Target, a bacterial PilZ domain protein: MVEKRKTGRSKKRLSLRFGTDTPSRLAFTEDVSPRGLFIKTTNLCPPGTLIQIELELPDSEPVFLEGMVRWSKKVPPQVIHLVRKSGMGIKITQFIAGEERYRRFIDELRRTP

Starting antibody Fv: VH: QVQLVQSGAEVKKPGSSVKVSCKASGGGSSISSASWVRQAPGQGLEWMGWIYAYYGIVNYAQKFQGRVIITADESSNTAYMELNSLKSEDTAVYYCAKRQRPEDPDEPIYNIPAYDIWGQGTMVTVSS VL: DIVLTQTPLSLPVSLGDQASISCRSSQSLDDDDGDNNLHWYLQKPGQSPKLLIYKVSNRVSGVPDRFSGSGSGTDFTLKISRVEAEDLGVYFCSQIGQRFRMTFGAGTKLELK

Computed backbone of the complex, before any changes:
Amino acid sequence: MVEKRKTGRSKKRLSLRFGTDTPSRLAFTEDVSPRGLFIKTTNLCPPGTLIQIELELPDSEPVFLEGMVRWSKKVPPQVIHLVRKSGMGIKITQFIAGEERYRRFIDELRRTP
Amino acid sequence: QVQLVQSGAEVKKPGSSVKVSCKASGGGSSISSASWVRQAPGQGLEWMGWIYAYYGIVNYAQKFQGRVIITADESSNTAYMELNSLKSEDTAVYYCAKRQRPEDPDEPIYNIPAYDIWGQGTMVTVSS
Amino acid sequence: DIVLTQTPLSLPVSLGDQASISCRSSQSLDDDDGDNNLHWYLQKPGQSPKLLIYKVSNRVSGVPDRFSGSGSGTDFTLKISRVEAEDLGVYFCSQIGQRFRMTFGAGTKLELK
């Protein structure tokens, strides 16, 4: 059996905007991979939801993409001040613009330990 | 519920142009993205192109590249498809279609990844 | 572009029959996670296409459970367990690819014998 490759996730905080129709809500990534993002937010969408994302890259034009929420996790309000773990795991389903910039950026991250 | 209402039927001469409108109303949905699909009489469905108005991005089917212009006006919630240099084989019903998108991020809503909202169609007849 | 080939193109039935319609893709529609963006529409005379099933097997709300979809990769099937008069019309499979490029099968006309 071919072992499933680790997704190549890299911890990286990038600014983004997201929304179900237009990308209006500000959030940040916690990690990124060639096919996915983890978005830290309390503005959760249920699994299966398609969201529009405008992702900021350092020193580069934004990436525009659509993703599907694979899972979402809400942190109870009682602990939100200690740990901000609420967020959504996103599968990238469409690169609308900036795919080459994103892939190059991810490749650079994976080369830098 | 969200509805797409298209402009009325048109009869055109070869070599002219047609511009079909598609207005989204109801349900809080915007026309921020849409596809155009046509169907010649007795024939199947043929995708023409797509627009994301928010990003200012269009993507056209190769067959129509150079003849089709798809635009949107966010203020009127209307998308447009213009087809130039019309020929008799362009006689078809032209549909706009979109995916239902929740506008309210607090609503539990299904985002169906297929076009589930279609306009009523616009018959364009090109006759010499 | 991805070509979708439907068989049969004409499917005469008696009411109460089971019907089966095939859609074959010129290349695999599996993404990296095994998801397939393959959909089924019914078009009745003089009407716009109506979505029945999305992502292979998910019925749209209001679609009777006598409709079922299955398949993966390149081979997909729509089944109607007991055909009713309201089921007559032309069925199209469709896929949505990168940058929202779409293709449709040629259609299968479900009609009475």

The site spans target strands bearing Q52, E54, F64, E66, R70 and K91 to A97, plus loop residues including T20 to P23 and R35. Binder residues carry H: (heavy) or L: (light), numbered sequentially along each chain; unprefixed residues are the target's. All structures and binding effects here come from computation, not measurement. Each mutant is compared with the parent sequence, the best design so far.

## Mutant 1

How would L:D33R with L:R99L change predicted engagement with the target?

Result: It weakens greatly, and no reliable pose emerges. In the parent, L:D33 in CDR-L1 forms salt bridges with R70 and K91, while the L:R99 backbone in CDR-L3 hydrogen-bonds to Q94. Arginine at L:33 would probably repel those basic partners, though either substitution could contribute.

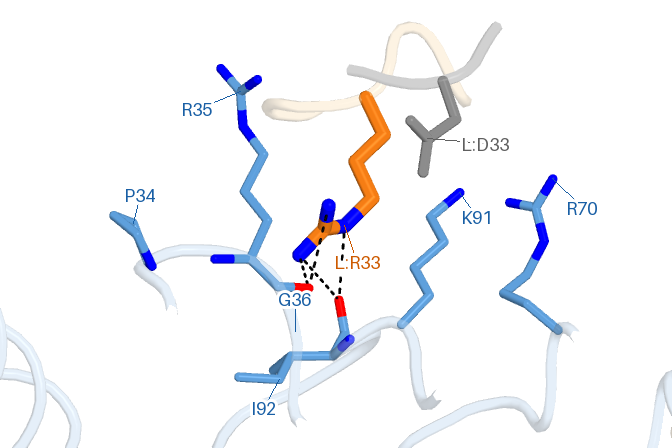
L:D33R near R70 and K91, with the old side chain gray, the new one orange and target residues blue. These views use one predicted model apiece and draw its polar contacts as dashes; some don't hold up in repeat predictions, and the text doesn't count them.

## Mutant 2

Is H:E103D predicted to be a stronger binder than the parent, or a weaker one?

Result: Neither; it is about equivalent. This CDR-H3 glutamate sits near the like-charged D21. The shorter aspartate only grazes T20 and D21, keeping the charge and adding no evident attraction.

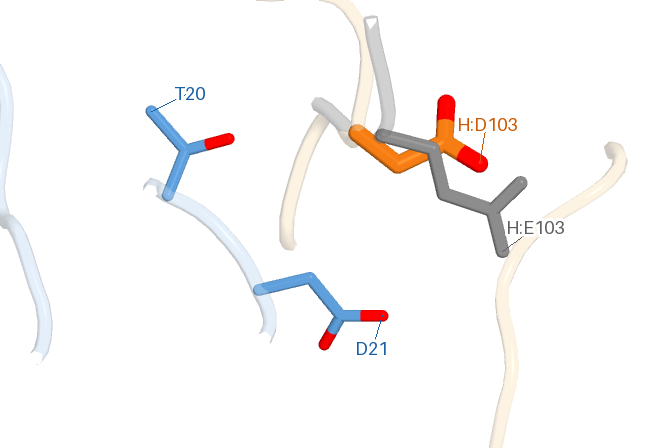
H:E103D with T20 and D21.

## Mutant 3

Assume H:Y52N is introduced. Is binding predicted to drop?

Result: No, it stays about level. The CDR-H2 tyrosine rests against Q52, whereas asparagine hydrogen-bonds to it. A polar contact apparently substitutes for the ring.

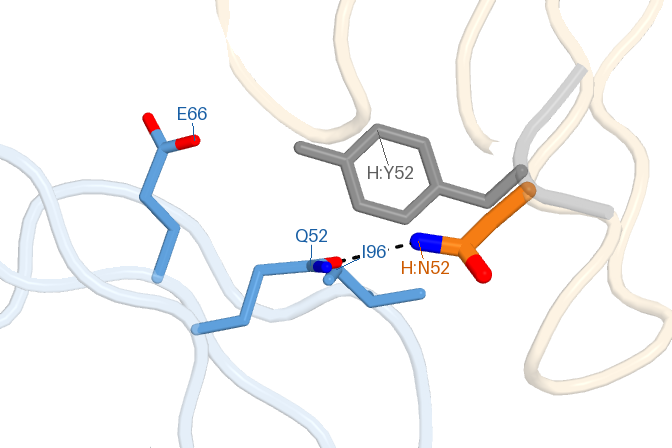
H:Y52N with Q52, E66 and I96.

## Mutant 4

Is predicted binding better after L:D33E, or not?

Result: Not better; essentially unchanged. Glutamate keeps both salt bridges, to R70 and K91, and still lies against K91. Either acid seems to serve.

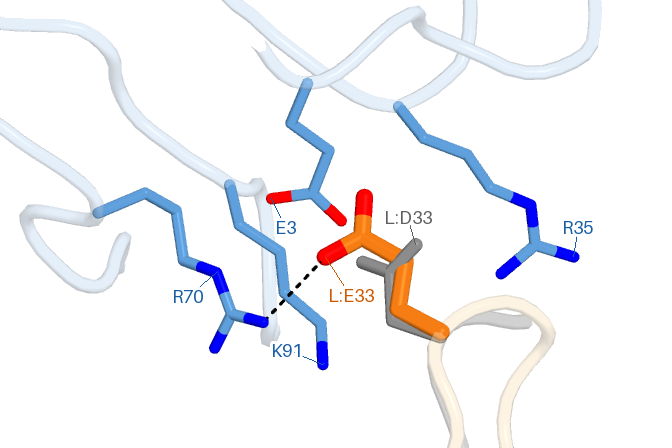
L:D33E with R35, R70 and K91.

## Mutant 5

Following L:Q98L and L:R99Q, how does predicted binding compare with the parent's?

Result: It is worse. Leucine cannot make L:Q98's hydrogen bond to the T93 backbone and merely brushes Q94. L:Q99 keeps the backbone bond to Q94, and H:I109 gains contact with T49. The lost bond may matter, but the two CDR-L3 effects cannot be separated.

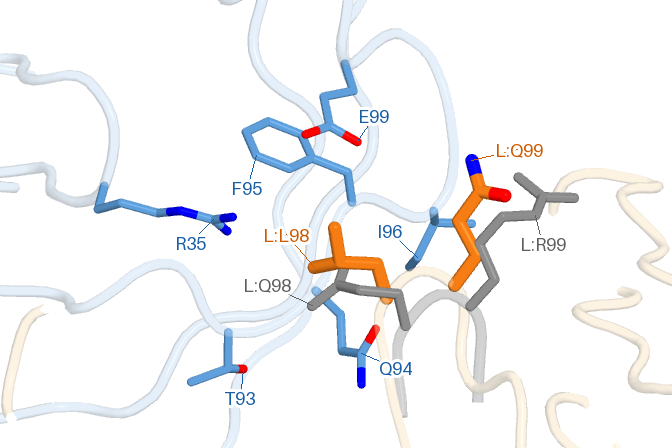
L:Q98L and L:R99Q with T93, Q94 and E99.

## Mutant 6

How would H:Y54G change predicted engagement?

Result: It leaves engagement about the same. The CDR-H2 ring's packing against T22 and P23 disappears, and H:Y52 leaves Q52. Those contacts seem to contribute little overall.

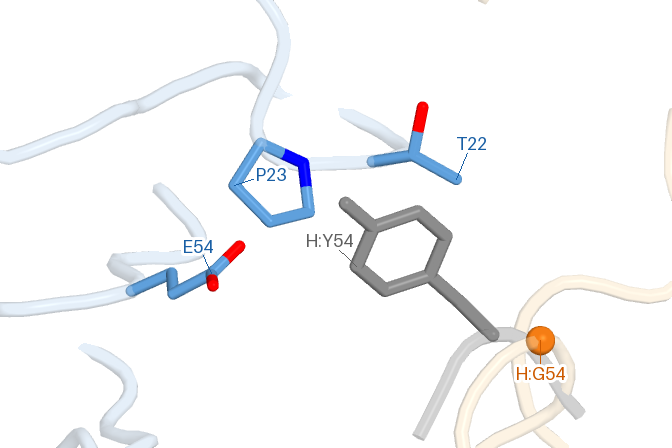
H:Y54G with T22, P23 and E54.

## Mutant 7

Which better describes H:R99Q in the model: a stronger binder or a weaker one?

Result: A weaker one. This CDR-H3 arginine forms a salt bridge with E66, while neutral glutamine scarcely reaches E66 or L50. Losing the charge pair is the likely cost.

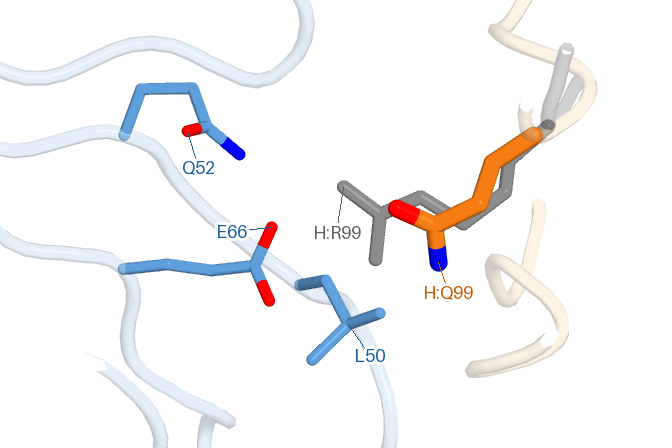
H:R99Q with L50, Q52 and E66.

## Mutant 8

Suppose L:Q98F is introduced. Is binding predicted to drop?

Result: Yes. Phenylalanine gives up the hydrogen bond to the T93 backbone for slight contact with Q94 and E99. Glutamine's amide appears to suit this polar edge better than a greasy ring.

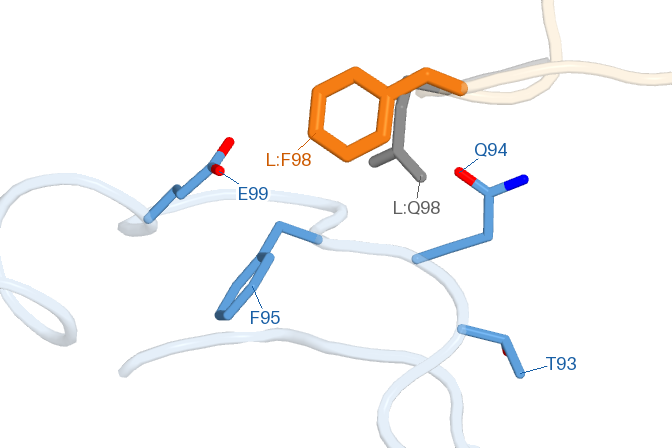
L:Q98F with T93, Q94 and E99.

## Mutant 9

Is predicted binding better after H:Y55S with L:G97F, or not?

Result: Not better; about the same. In CDR-H2, serine keeps the tyrosine's contact with F64 but loses P23 and I96. H:Y52 moves from Q52 to F64, and H:Y54 gains E54 and F64, perhaps compensating. L:F97 retains the backbone bond to Q94, while L:Q98 loses its bond to T93, so that bond is not always decisive.

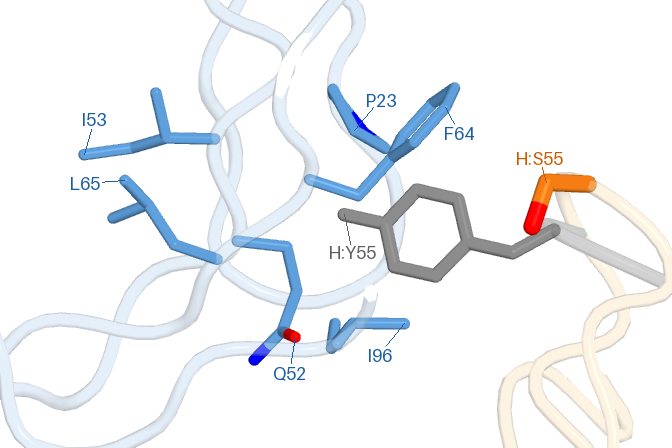
H:Y55S with P23, F64 and I96.

## Mutant 10

Following L:D31L and L:Q98D, how does predicted binding compare with the parent's?

Result: It is worse. Leucine removes a CDR-L1 salt bridge to K91. Aspartate at L:98 loses the T93 backbone bond and brings negative charge near E99. Either change could be responsible.

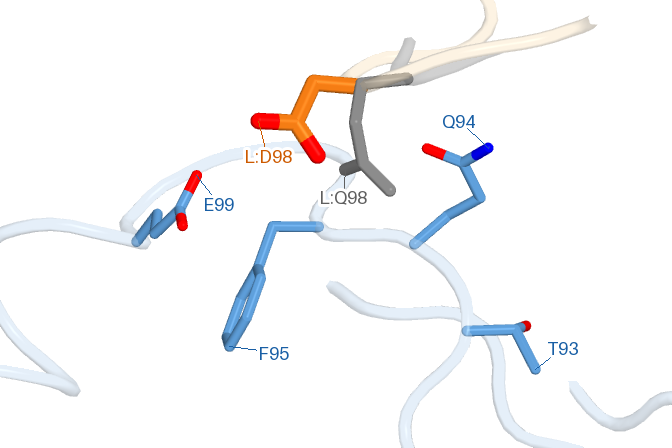
L:Q98D with T93, Q94 and E99.

## Mutant 11

How would L:R99E change predicted engagement?

Result: It weakens engagement. The backbone bond to Q94 survives, so the contacts do not explain the decline. An acid may be unwelcome with E99 in the neighbourhood.

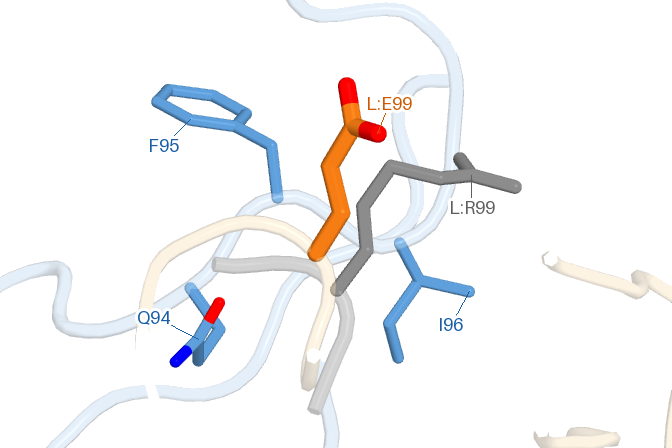
L:R99E with Q94, F95 and I96.

## Mutant 12

Is H:Y54K predicted to be a stronger binder or a weaker one?

Result: A stronger one, and it becomes the parent sequence. Lysine exchanges packing on T22 and P23 for a salt bridge with E54, while H:Y52 leaves Q52. Glycine shed the same contacts without benefit, so the added charge probably explains the gain.

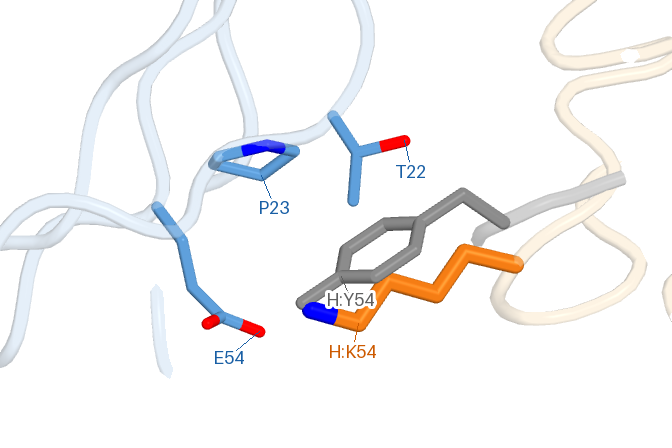
H:Y54K with T22, P23 and E54.

## Mutant 13

Assume H:K54Y and H:Y110W are introduced. Is binding predicted to drop?

Result: Yes. Tyrosine returns to T22 and P23, giving up the E54 salt bridge. In CDR-H3, H:Y110 has no stable contact, and tryptophan only skims P47. H:Y55 regains P23, and H:R101 trades contact with D21 for an E66 salt bridge. The drop fits reversal of the lysine's gain, though tryptophan's share is unknown.

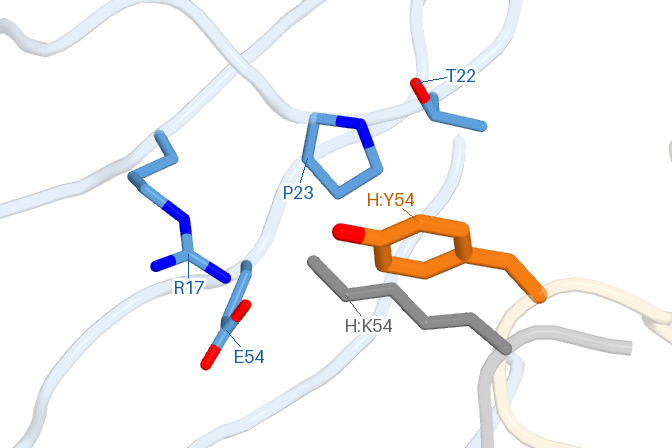
H:K54Y with T22, P23 and E54.

## Mutant 14

Is predicted binding better after H:R99H with H:P113Y, or not?

Result: No, it is far worse, with no dependable pose. Histidine, shorter and mostly neutral, is a poor replacement for the arginine pairing with E66. Replacing a proline that lightly touches L50 may also reshape CDR-H3, so the cause is unresolved.

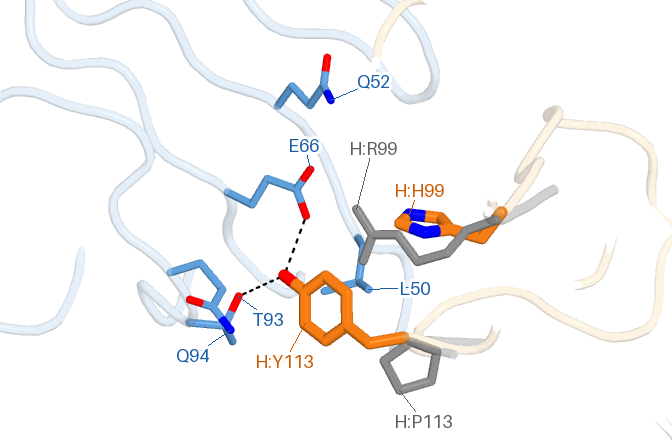
H:R99H and H:P113Y with L50, Q52 and E66.

## Mutant 15

Following H:S29A and H:D106P, how does predicted binding compare with the parent's?

Result: It is better, and both substitutions join the parent sequence. Neither position, in CDR-H1 and CDR-H3 respectively, holds a lasting target contact before or after. Elsewhere, H:K54 gains packing against T22 and L:Q98 bonds to the F95 backbone. Proline might stiffen its loop, but neither substitution can be credited alone.

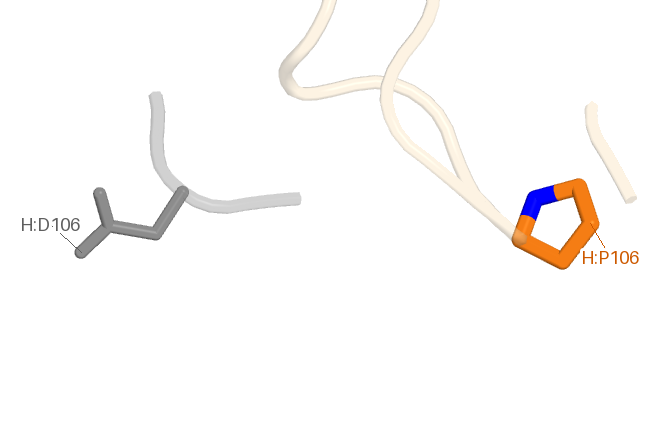
H:D106P, with the old binder laid onto the new pose and no target residue close enough to draw.

## Mutant 16

How would H:N111G with L:R99Y change predicted engagement?

Result: It weakens engagement. Glycine in CDR-H3 loses asparagine's packing on G48 and hardly meets L50. Tyrosine keeps the Q94 backbone bond, lies against F95 and E99, and hydrogen-bonds to E99. However, L:Q98 loses its bonds to T93 and F95, and H:K54 leaves T22. These losses apparently outweigh the additions.

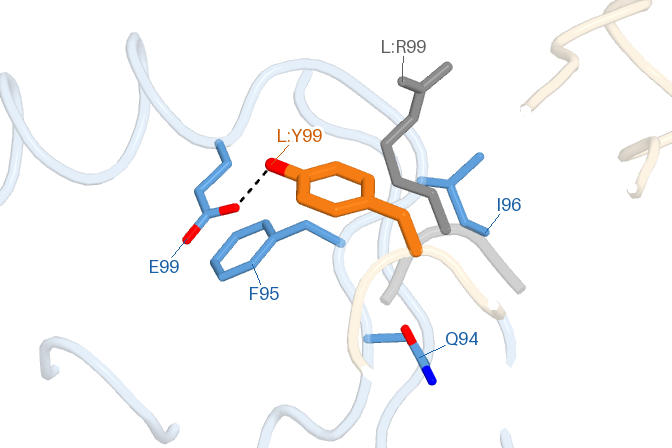
L:R99Y with Q94, F95 and E99.

## Mutant 17

Which better describes H:Y55F in the model: a stronger binder or a weaker one?

Result: Neither; it is about equivalent. Phenylalanine keeps the packing against P23, E54 and F64, dropping only the hydrogen bond to E54. The hydroxyl seems dispensable.

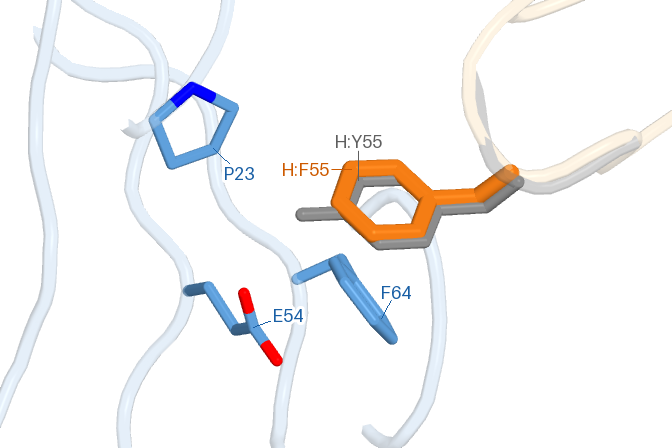
H:Y55F with P23, E54 and F64.

## What the target wants

The best design carries H:S29A, H:Y54K and H:D106P: VH: QVQLVQSGAEVKKPGSSVKVSCKASGGGASISSASWVRQAPGQGLEWMGWIYAKYGIVNYAQKFQGRVIITADESSNTAYMELNSLKSEDTAVYYCAKRQRPEDPPEPIYNIPAYDIWGQGTMVTVSS VL: DIVLTQTPLSLPVSLGDQASISCRSSQSLDDDDGDNNLHWYLQKPGQSPKLLIYKVSNRVSGVPDRFSGSGSGTDFTLKISRVEAEDLGVYFCSQIGQRFRMTFGAGTKLELK

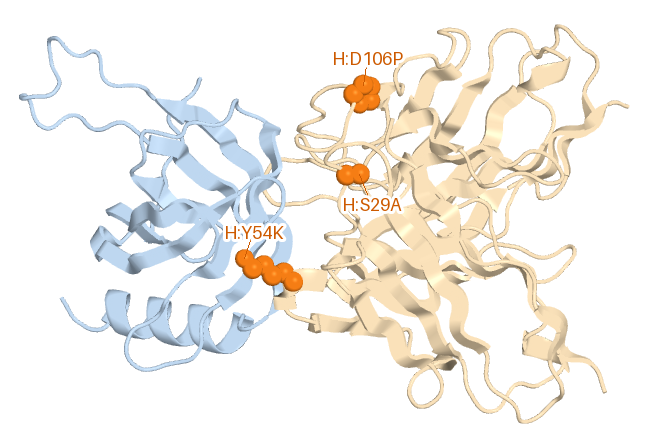
The final complex, target pale blue and binder pale orange, with side chains changed from the start as orange spheres.

This design is predicted to bind better than the start, with moderate confidence in its interface.

The predictions favor matched charges. Acids at L:31, L:32, L:33 and L:35 face R35, R70 and K91, with either acid acceptable at L:33. Arginine at H:99 pairs with E66. Lysine is preferred at H:54, near E54, although the final model shows it against T22 without that salt bridge.

They also favor glutamine at L:98, bonding to the T93 and F95 backbones, and arginine at L:99, where every mutant with a replacement fares worse. H:W50, H:Y52, H:Y55, H:I57 and L:F100 cover the hydrophobic patch around F64 and I96, with some latitude at H:52 and H:55. H:A29 and H:P106 are favored as a pair, despite making no steady contact.

The models argue against removing the charge at H:99, putting hydrophobic residues at L:98, or placing acids at L:98 or L:99. Stripping acids from CDR-L1 also looks risky, though it is tested only alongside other substitutions.